Interviewer: The target is a bacterial protein containing a group II intron maturase-specific domain: MSKAALKSMRQKIRTLRVRTRTELSLGEIAKWLNPIINGWLAYYGCYTRSALYGLCRHVNMTLVRWARRKFKPLRQHKIKAMLFLAKIADQYPNLFAHWRAGMIGAFA

The starting binder is a nanobody, numbered sequentially rather than by an antibody scheme: EVQLVESGGGLVQAGGSLRLFCAASGFTLSGARMAWLRQAPGKRREWVALITSDGKTNYADSVKDRFTISRDNAKNTVSLQMNSLKPEDTAIYFCARIFALFVVLWGQGTQVTVSS

The predicted pose of the binder on its target:
């Protein structure tokens, strides 16, 4: 997968403006984004593992920005917001499609 | 301030053992998905061991049966017991807080050197 294609896919997520949809619950955001994430997992999982991780990281950081906007105690605290979502992912690993994709030794 | 601090690294002869420790401050390790990763010179950082929220463990094939990850909730620490060490285990070892698939917090790392 080319750098241009990766940029286009990250831009697709940015154009949805997930960060501003603070009226939605995290479950509603998952329903909204999971079809997109599942499409990525089905198409790219066997060919461009590092690119797939980059896209999934982008989604996670989009959720962090959403949480910071939605919840006043997190607004100025990026690390707290990341830990807030990490706790949810620990408790509900199937909530987002990429959260259950397994912890396989592709950390790089 | 939120941080992870690794300790316990050092020089050890092949066949020897070391125990690494990771202390967390600013957040609670109980229920946290945590991992140990390592990076040898000139190589990519690789996964070593994982402990999940409910205490399940998983290991890279290269360290299985030799390394044990564990958590001490009372001390807010994660540890890595490394037995039967080999020269190829030489690396900087990092403790990490995991958000699903991804590291969100690293320690500075602790050097482990295994001499033949």
């Amino acid at each position: 997968m080319s750098k241009a294609a990766l940029k286009s896919m990250r831009q697709k997520i940015r154009t949805l403006r997930v960060r501003t949809r603070t009226e939605l619950s995290l479950g509603e955001i998952a329903k909204w984004l999971n079809p997109i994430i599942n499409g990525w997992l089905a198409y790219y999982g066997c060919y461009t593992r590092s690119a797939l991780y980059g896209l999934c990281r982008h989604v996670n950081m989009t959720l962090v920005r959403w949480a910071r906007r939605k919840f006043k105690p997190l607004r100025q605290h990026k690390i707290k917001a990341m830990l807030f979502l990490a706790k949810i992912a620990d408790q509900y690993p199937n909530l987002f499609a990429h959260w259950r994709a397994g912890m396989i030794g592709a950390f790089a | 301030e939120v941080q992870l601090v690794e300790s316990g690294g050092g020089l050890v002869q092949a066949g020897g053992s070391l125990r690494l420790f990771c202390a967390a401050s600013g957040f609670t390790l109980s229920g946290a998905r945590m991992a140990w990763l390592r990076q040898a010179p000139g190589k990519r950082r690789e996964w070593v061991a994982l402990i999940t929220s409910d205490g399940k463990t998983n290991y890279a094939d290269s360290v299985k049966d030799r390394f044990t990850i564990s958590r001490d909730n009372a001390k807010n620490t994660v540890s890595l017991q490394m037995n039967s060490l080999k020269p190829e285990d030489t690396a900087i070892y990092f403790c990490a807080r995991i958000f699903a698939l991804f590291v969100v917090l690293w320690g500075q790392g602790t050097q482990v050197t295994v001499s033949s």

What does the site look like?

Designer: It is mostly helical. The binder's CDR3 loop lies against target residues including Y53, N60, M82, A86 and W99, while all three CDRs reach the target's D90. Every structure and binding outcome here is computed, not measured. Each round is compared with the best design so far, the reference.

Interviewer: Round one combines S53D and F99D in the binder. Which way does binding move?

Designer: Predicted binding deteriorates sharply, with no reliable pose. In the reference, S53 in CDR2 hydrogen-bonds to the backbone of target D90, and F99 in CDR3 nestles among target N60, L85, A86, A89 and W99. One new carboxylate would approach an acid and the other a largely nonpolar pocket, so either could be responsible.

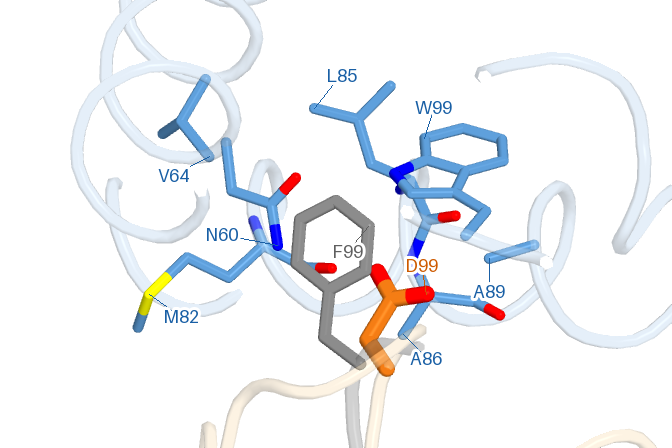
F99D overlaid on the reference pose near target L85, A86 and W99, with the old side chain gray, the new one orange and target residues blue. These views use one predicted model apiece and draw its polar contacts as dashes; the text follows the consensus of the predictions, so the two can differ.

Interviewer: Would A32T make the binder better?

Designer: Probably not; it looks far worse. A32 in CDR1 only grazes target D90, yet the variant has no dependable placement. A branched side chain might disturb the loop, but that faint contact doesn't explain the loss.

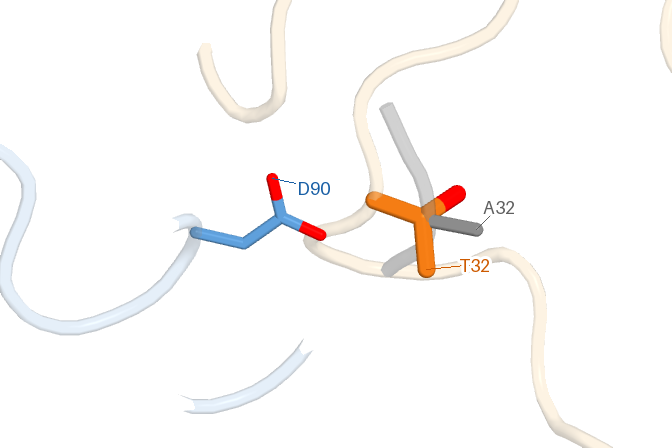
A32T beside target D90.

Interviewer: Does F102Y help the binder stick?

Designer: No, predicted binding is much worse. F102 in CDR3 rests on target Y53, C56, R57 and N60. Tyrosine leaves the pose uncertain, perhaps because the ring has no room for a hydroxyl at its tip.

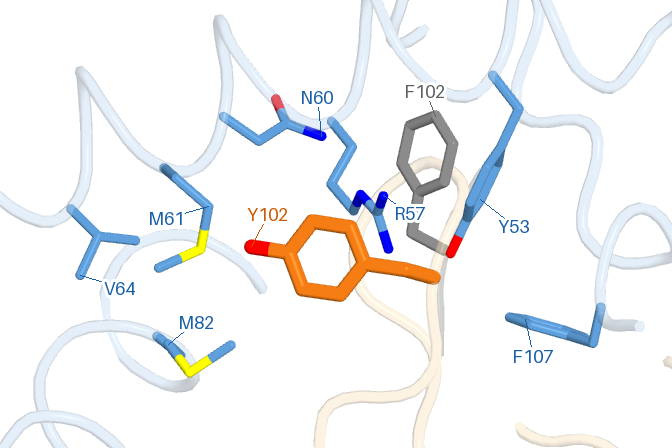
F102Y with target Y53, R57, N60 and M61.

Interviewer: Is F99Y positive, negative or null for affinity?

Designer: Strongly negative, most likely, and no convincing complex forms. I infer that the pocket around target L85 and A89 fits phenylalanine closely and accommodates an added polar group poorly.

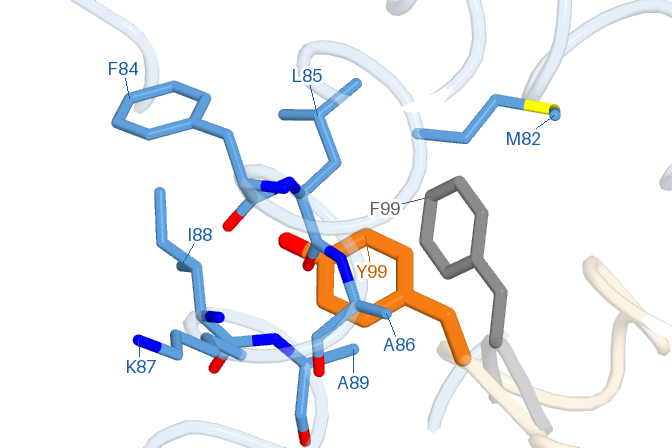
F99Y overlaid on the reference pose near target L85, A86 and A89.

Interviewer: What direction does F99N take?

Designer: Steeply downward for predicted binding, again without a trustworthy pose. A small amide presumably cannot replace the ring's broad contact with target L85, A86 and W99.

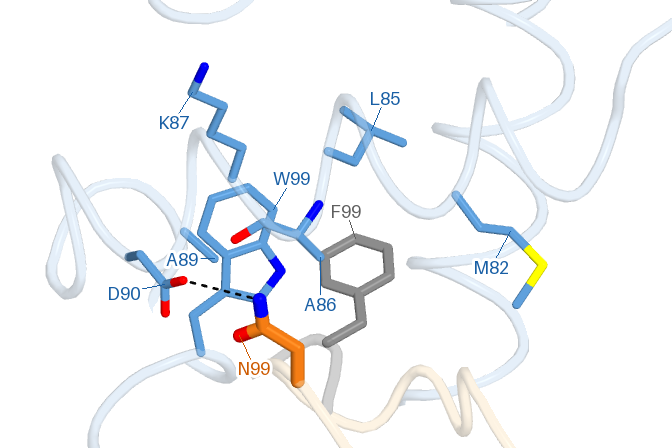
F99N with target L85, A86, A89 and W99.

Interviewer: Would F99L together with L101N be an improvement?

Designer: Probably not; the pair looks far worse, with no settled pose. Leucine keeps position 99 nonpolar but loses the flat ring. Asparagine makes CDR3 position 101 polar where leucine lies against target Y53 and M103. Their effects can't be separated.

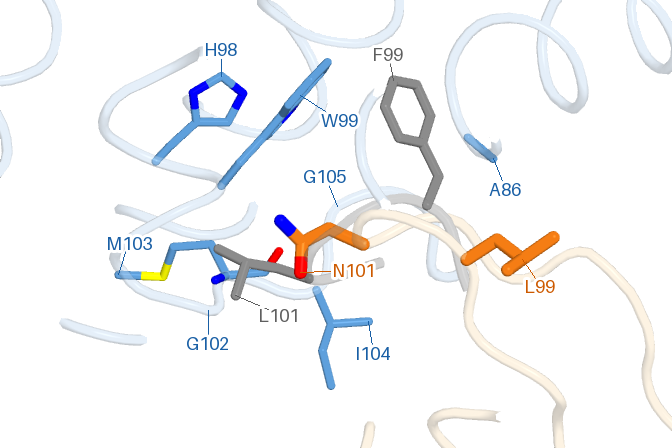
L101N and F99L with target A86, H98, W99 and M103.

Interviewer: Does V104T give a tighter binder?

Designer: No, it is expected to bind far less well, and its placement is uncertain. V104 in CDR3 leans on target M82. Threonine has nearly the same shape, so the likely cost is a hydroxyl where a methyl meets that greasy side chain.

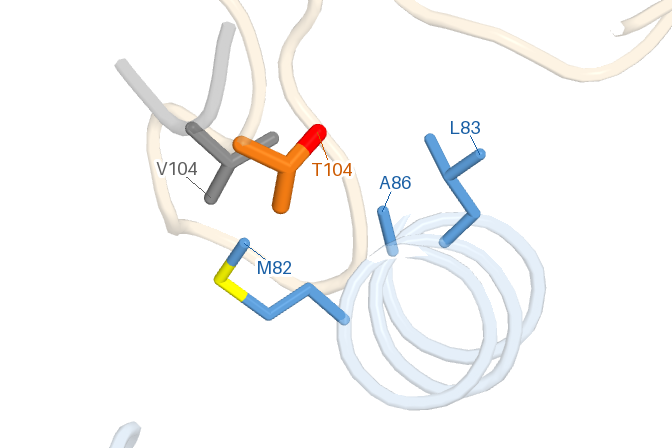
V104T overlaid on the reference pose near target M82, L83 and A86.

Interviewer: How do you rate G31S with L50N?

Designer: Very negative, most likely; no reliable pose emerges. G31 in CDR1 just brushes target D90, and L50 in CDR2 just brushes target M103. Such light contacts don't account for the drop.

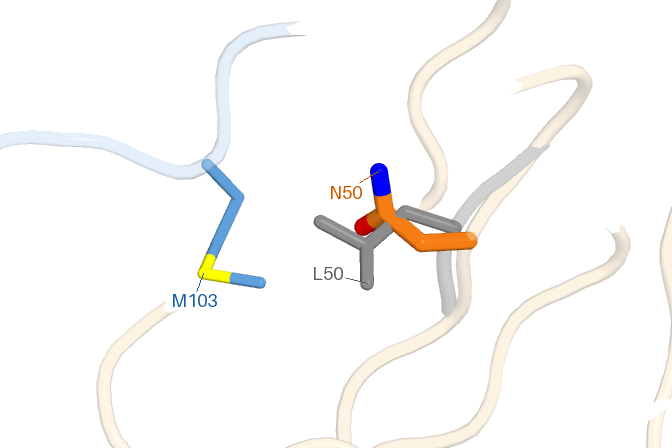
L50N overlaid on the reference pose beside target M103.

Interviewer: Which way does F102S move binding?

Designer: There is no real predicted change. Serine gives up the ring's packing against target Y53 and C56 and only skims R57 and N60. The ring appears dispensable, which suggests tyrosine's trouble is fit more than polarity. The starting design remains the reference.

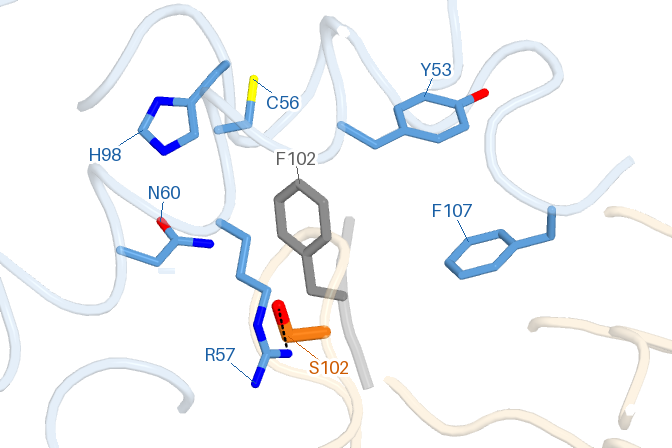
F102S with target Y53, C56, R57 and N60.

Interviewer: Would I98Q plus L101F make the binder better?

Designer: Probably, yes, and both mutations enter the reference. F101 keeps leucine's contact with target Y53 and trades M103 for C56, H98 and F107, surroundings that plausibly suit a broad aromatic ring. In CDR3, I98 grazes target A86 and D90, while Q98 grazes only A86. The binder's R97 also gains target L83. Neither mutation appears alone, so the credit belongs to the pair.

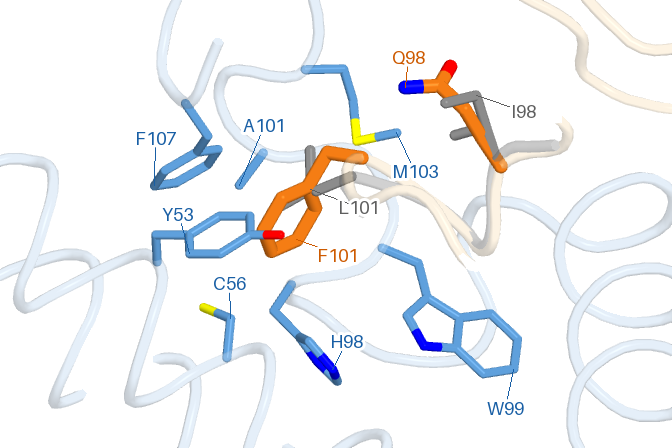
L101F and I98Q with target Y53, C56, H98 and F107.

Interviewer: Does F99L with F101G improve its hold?

Designer: No, modelled binding is far weaker, with no credible pose. The ring near target W99 goes, as does the one against target Y53 and F107. Glycine may also loosen the loop.

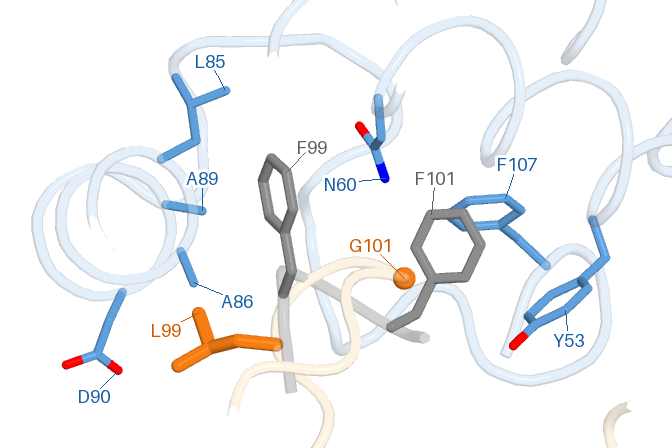
F99L and F101G with target Y53, L85, A86 and F107.

Interviewer: How does F102P rate for affinity?

Designer: Heavily negative, most likely, and the pose is unresolved. In this reference F102 packs only against target R57. Since serine is tolerated, I suspect proline's restriction of the backbone more than the missing aromatic ring.

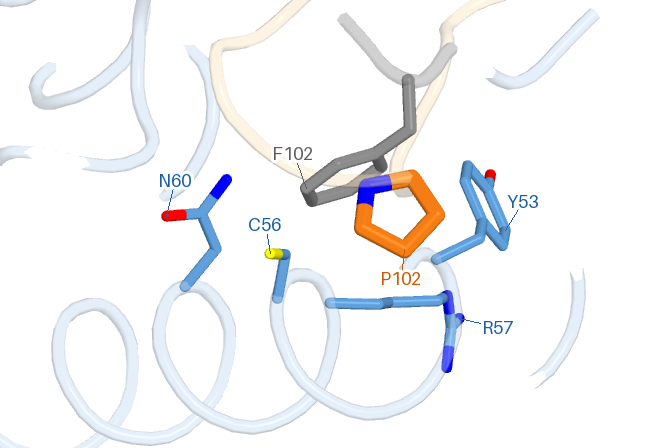
F102P overlaid on the reference pose near target Y53, R57 and N60.

Interviewer: Where do R97N and F99L take binding?

Designer: Far downward in the prediction, without a dependable pose. R97 in CDR3 forms a salt bridge with target D90 and lies along L83 and A86. Asparagine is short and neutral, but F99L also removes the pocket ring, so arginine's share is unknown.

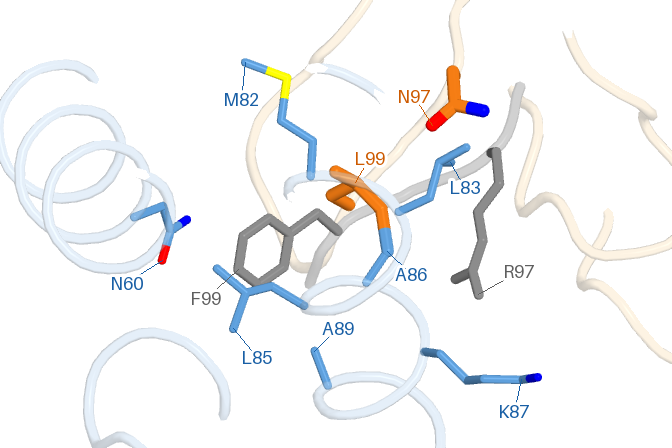
F99L and R97N with target L83, L85, A86 and A89.

Interviewer: Would R33T be a better binder?

Designer: Probably not; it looks unchanged. CDR1 position 33 keeps its backbone hydrogen bond to target D90, and threonine adds another to the same residue. An extra hydrogen bond need not pay, possibly because it replaces bonds to water. The reference keeps R33.

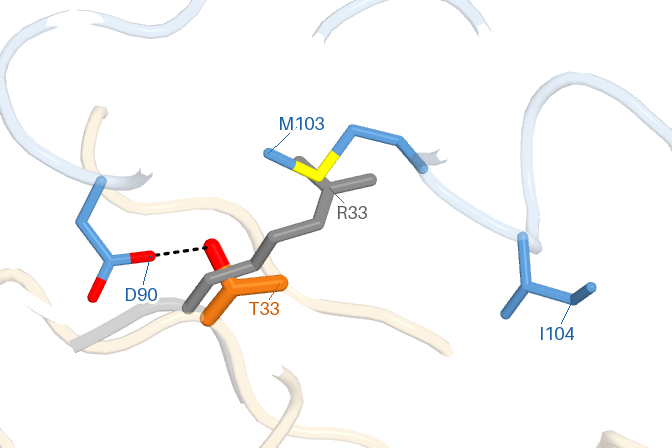
R33T with target D90, M103 and I104.

Interviewer: Do R97E and F101Y make it stick better?

Designer: No, computed binding is much worse, with no clear placement. Glutamate turns the salt bridge to target D90 into a likely repulsion, while tyrosine brings a hydroxyl to the ring lying against target C56 and F107. Either could hurt.

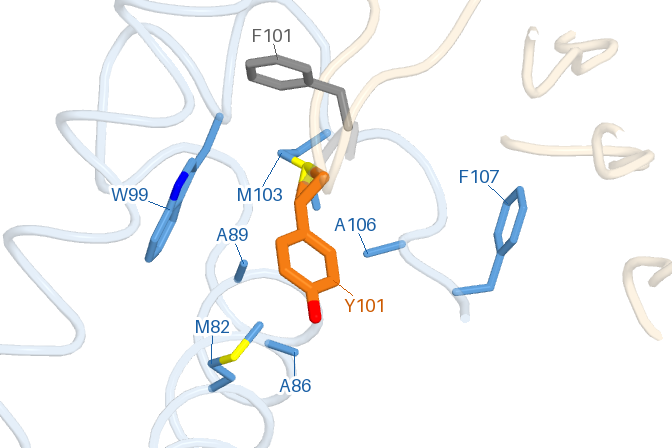
F101Y with target W99, M103 and F107.

Interviewer: Positive, negative or null for V103A?

Designer: Positive, most likely, and it joins the reference. Valine and alanine at this CDR3 position both make only glancing contact with target Y53, but the binder's F99 now also reaches target V64. The smaller side chain may let the loop settle differently.

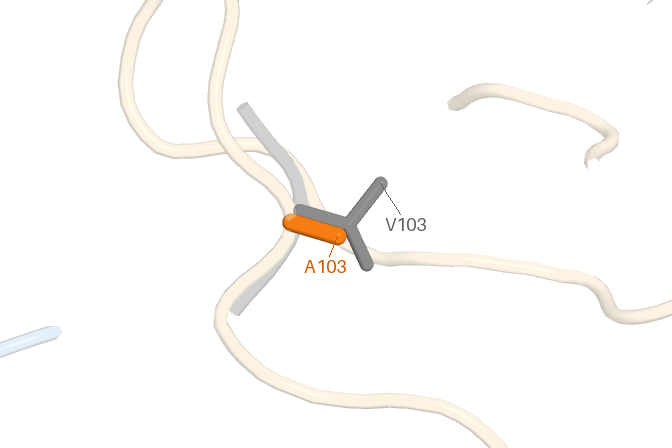
V103A, with no target residue close enough to be drawn.

Interviewer: What is the direction for F102M?

Designer: Upward: predicted binding improves, and M102 is carried forward. Here F102 contacts target Y53, C56, R57 and N60; methionine exchanges C56 for M61. The binder's F101 gains target R57 and N60, although its F99 loses target V64 and its N58 loses target I104. A flexible nonpolar chain may follow the helix while leaving room for the neighboring ring.

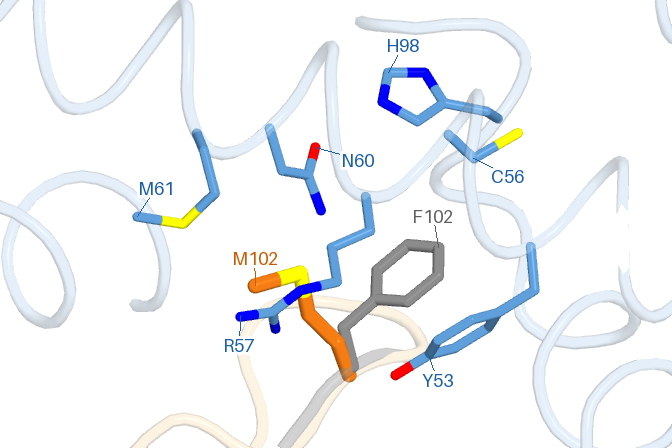
F102M with target Y53, R57, N60 and M61.

Interviewer: Would Q98E with F99N improve on that?

Designer: Probably not; it looks much worse and has no reliable pose. Q98 only skims target A86, and glutamate adds a charge there. F99N is strongly unfavorable alone in the starting design, so it could explain the loss without Q98E.

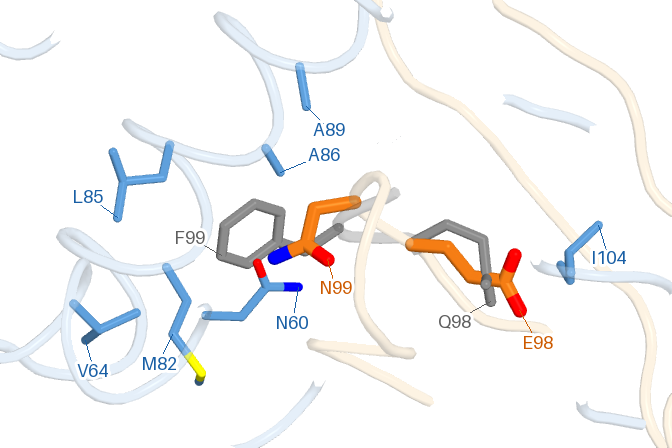
F99N and Q98E overlaid on the reference pose near target L85, A86 and A89.

Interviewer: Do F99L and M102F strengthen binding?

Designer: No, predicted binding falls a long way, and the pose is uncertain. M102F undoes the favorable methionine against target M61, but earlier references dock with F102. That points toward F99L, although it is never tested alone.

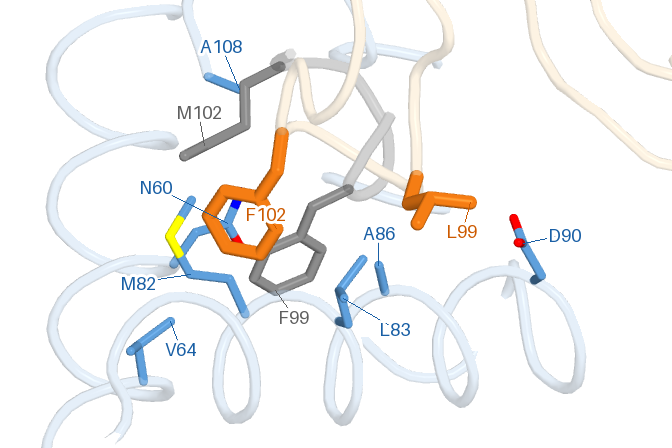
F99L and M102F with target N60, V64, M82 and A86.

Interviewer: Which design comes out best overall?

Designer: The one carrying I98Q, L101F, F102M and V103A. It is predicted to bind far better than the start, with a confidently modelled interface: EVQLVESGGGLVQAGGSLRLFCAASGFTLSGARMAWLRQAPGKRREWVALITSDGKTNYADSVKDRFTISRDNAKNTVSLQMNSLKPEDTAIYFCARQFAFMAVLWGQGTQVTVSS

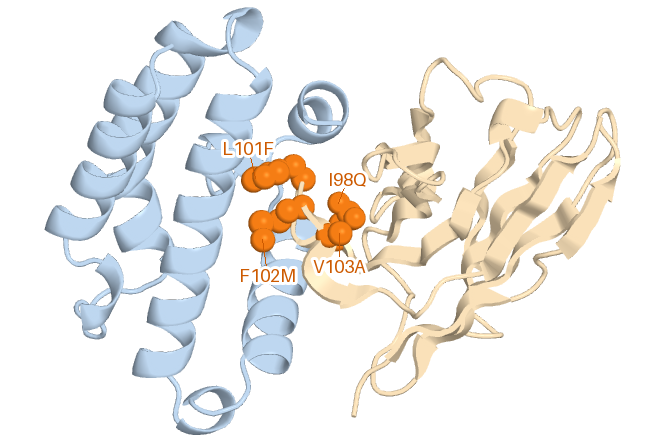
The whole final complex, with the target pale blue, the binder pale orange and side chains that differ from the start as orange spheres.

Interviewer: What does this target want from a binder?

Designer: The predictions favor a largely nonpolar CDR3 with polar contacts alongside. Binder position 99 wants phenylalanine in the pocket of target N60, L85, A86, A89 and W99; every variant replacing it fares far worse. Phenylalanine at 101, introduced together with Q98, spreads across target Y53, C56, H98 and M103. Flexible methionine suits 102, small alanine suits 103, and nonpolar valine suits 104 against target M82.

Around target D90, the favored design keeps the binder's R97 salt bridge, the S53 hydrogen bond and the backbone hydrogen bond from position 33, where threonine serves about as well as arginine.

The predictions argue against tyrosine or asparagine at binder position 99, tyrosine or proline at 102, and threonine at 32 or 104. Acids near target D90 also look unfavorable, though that evidence comes only from paired mutations.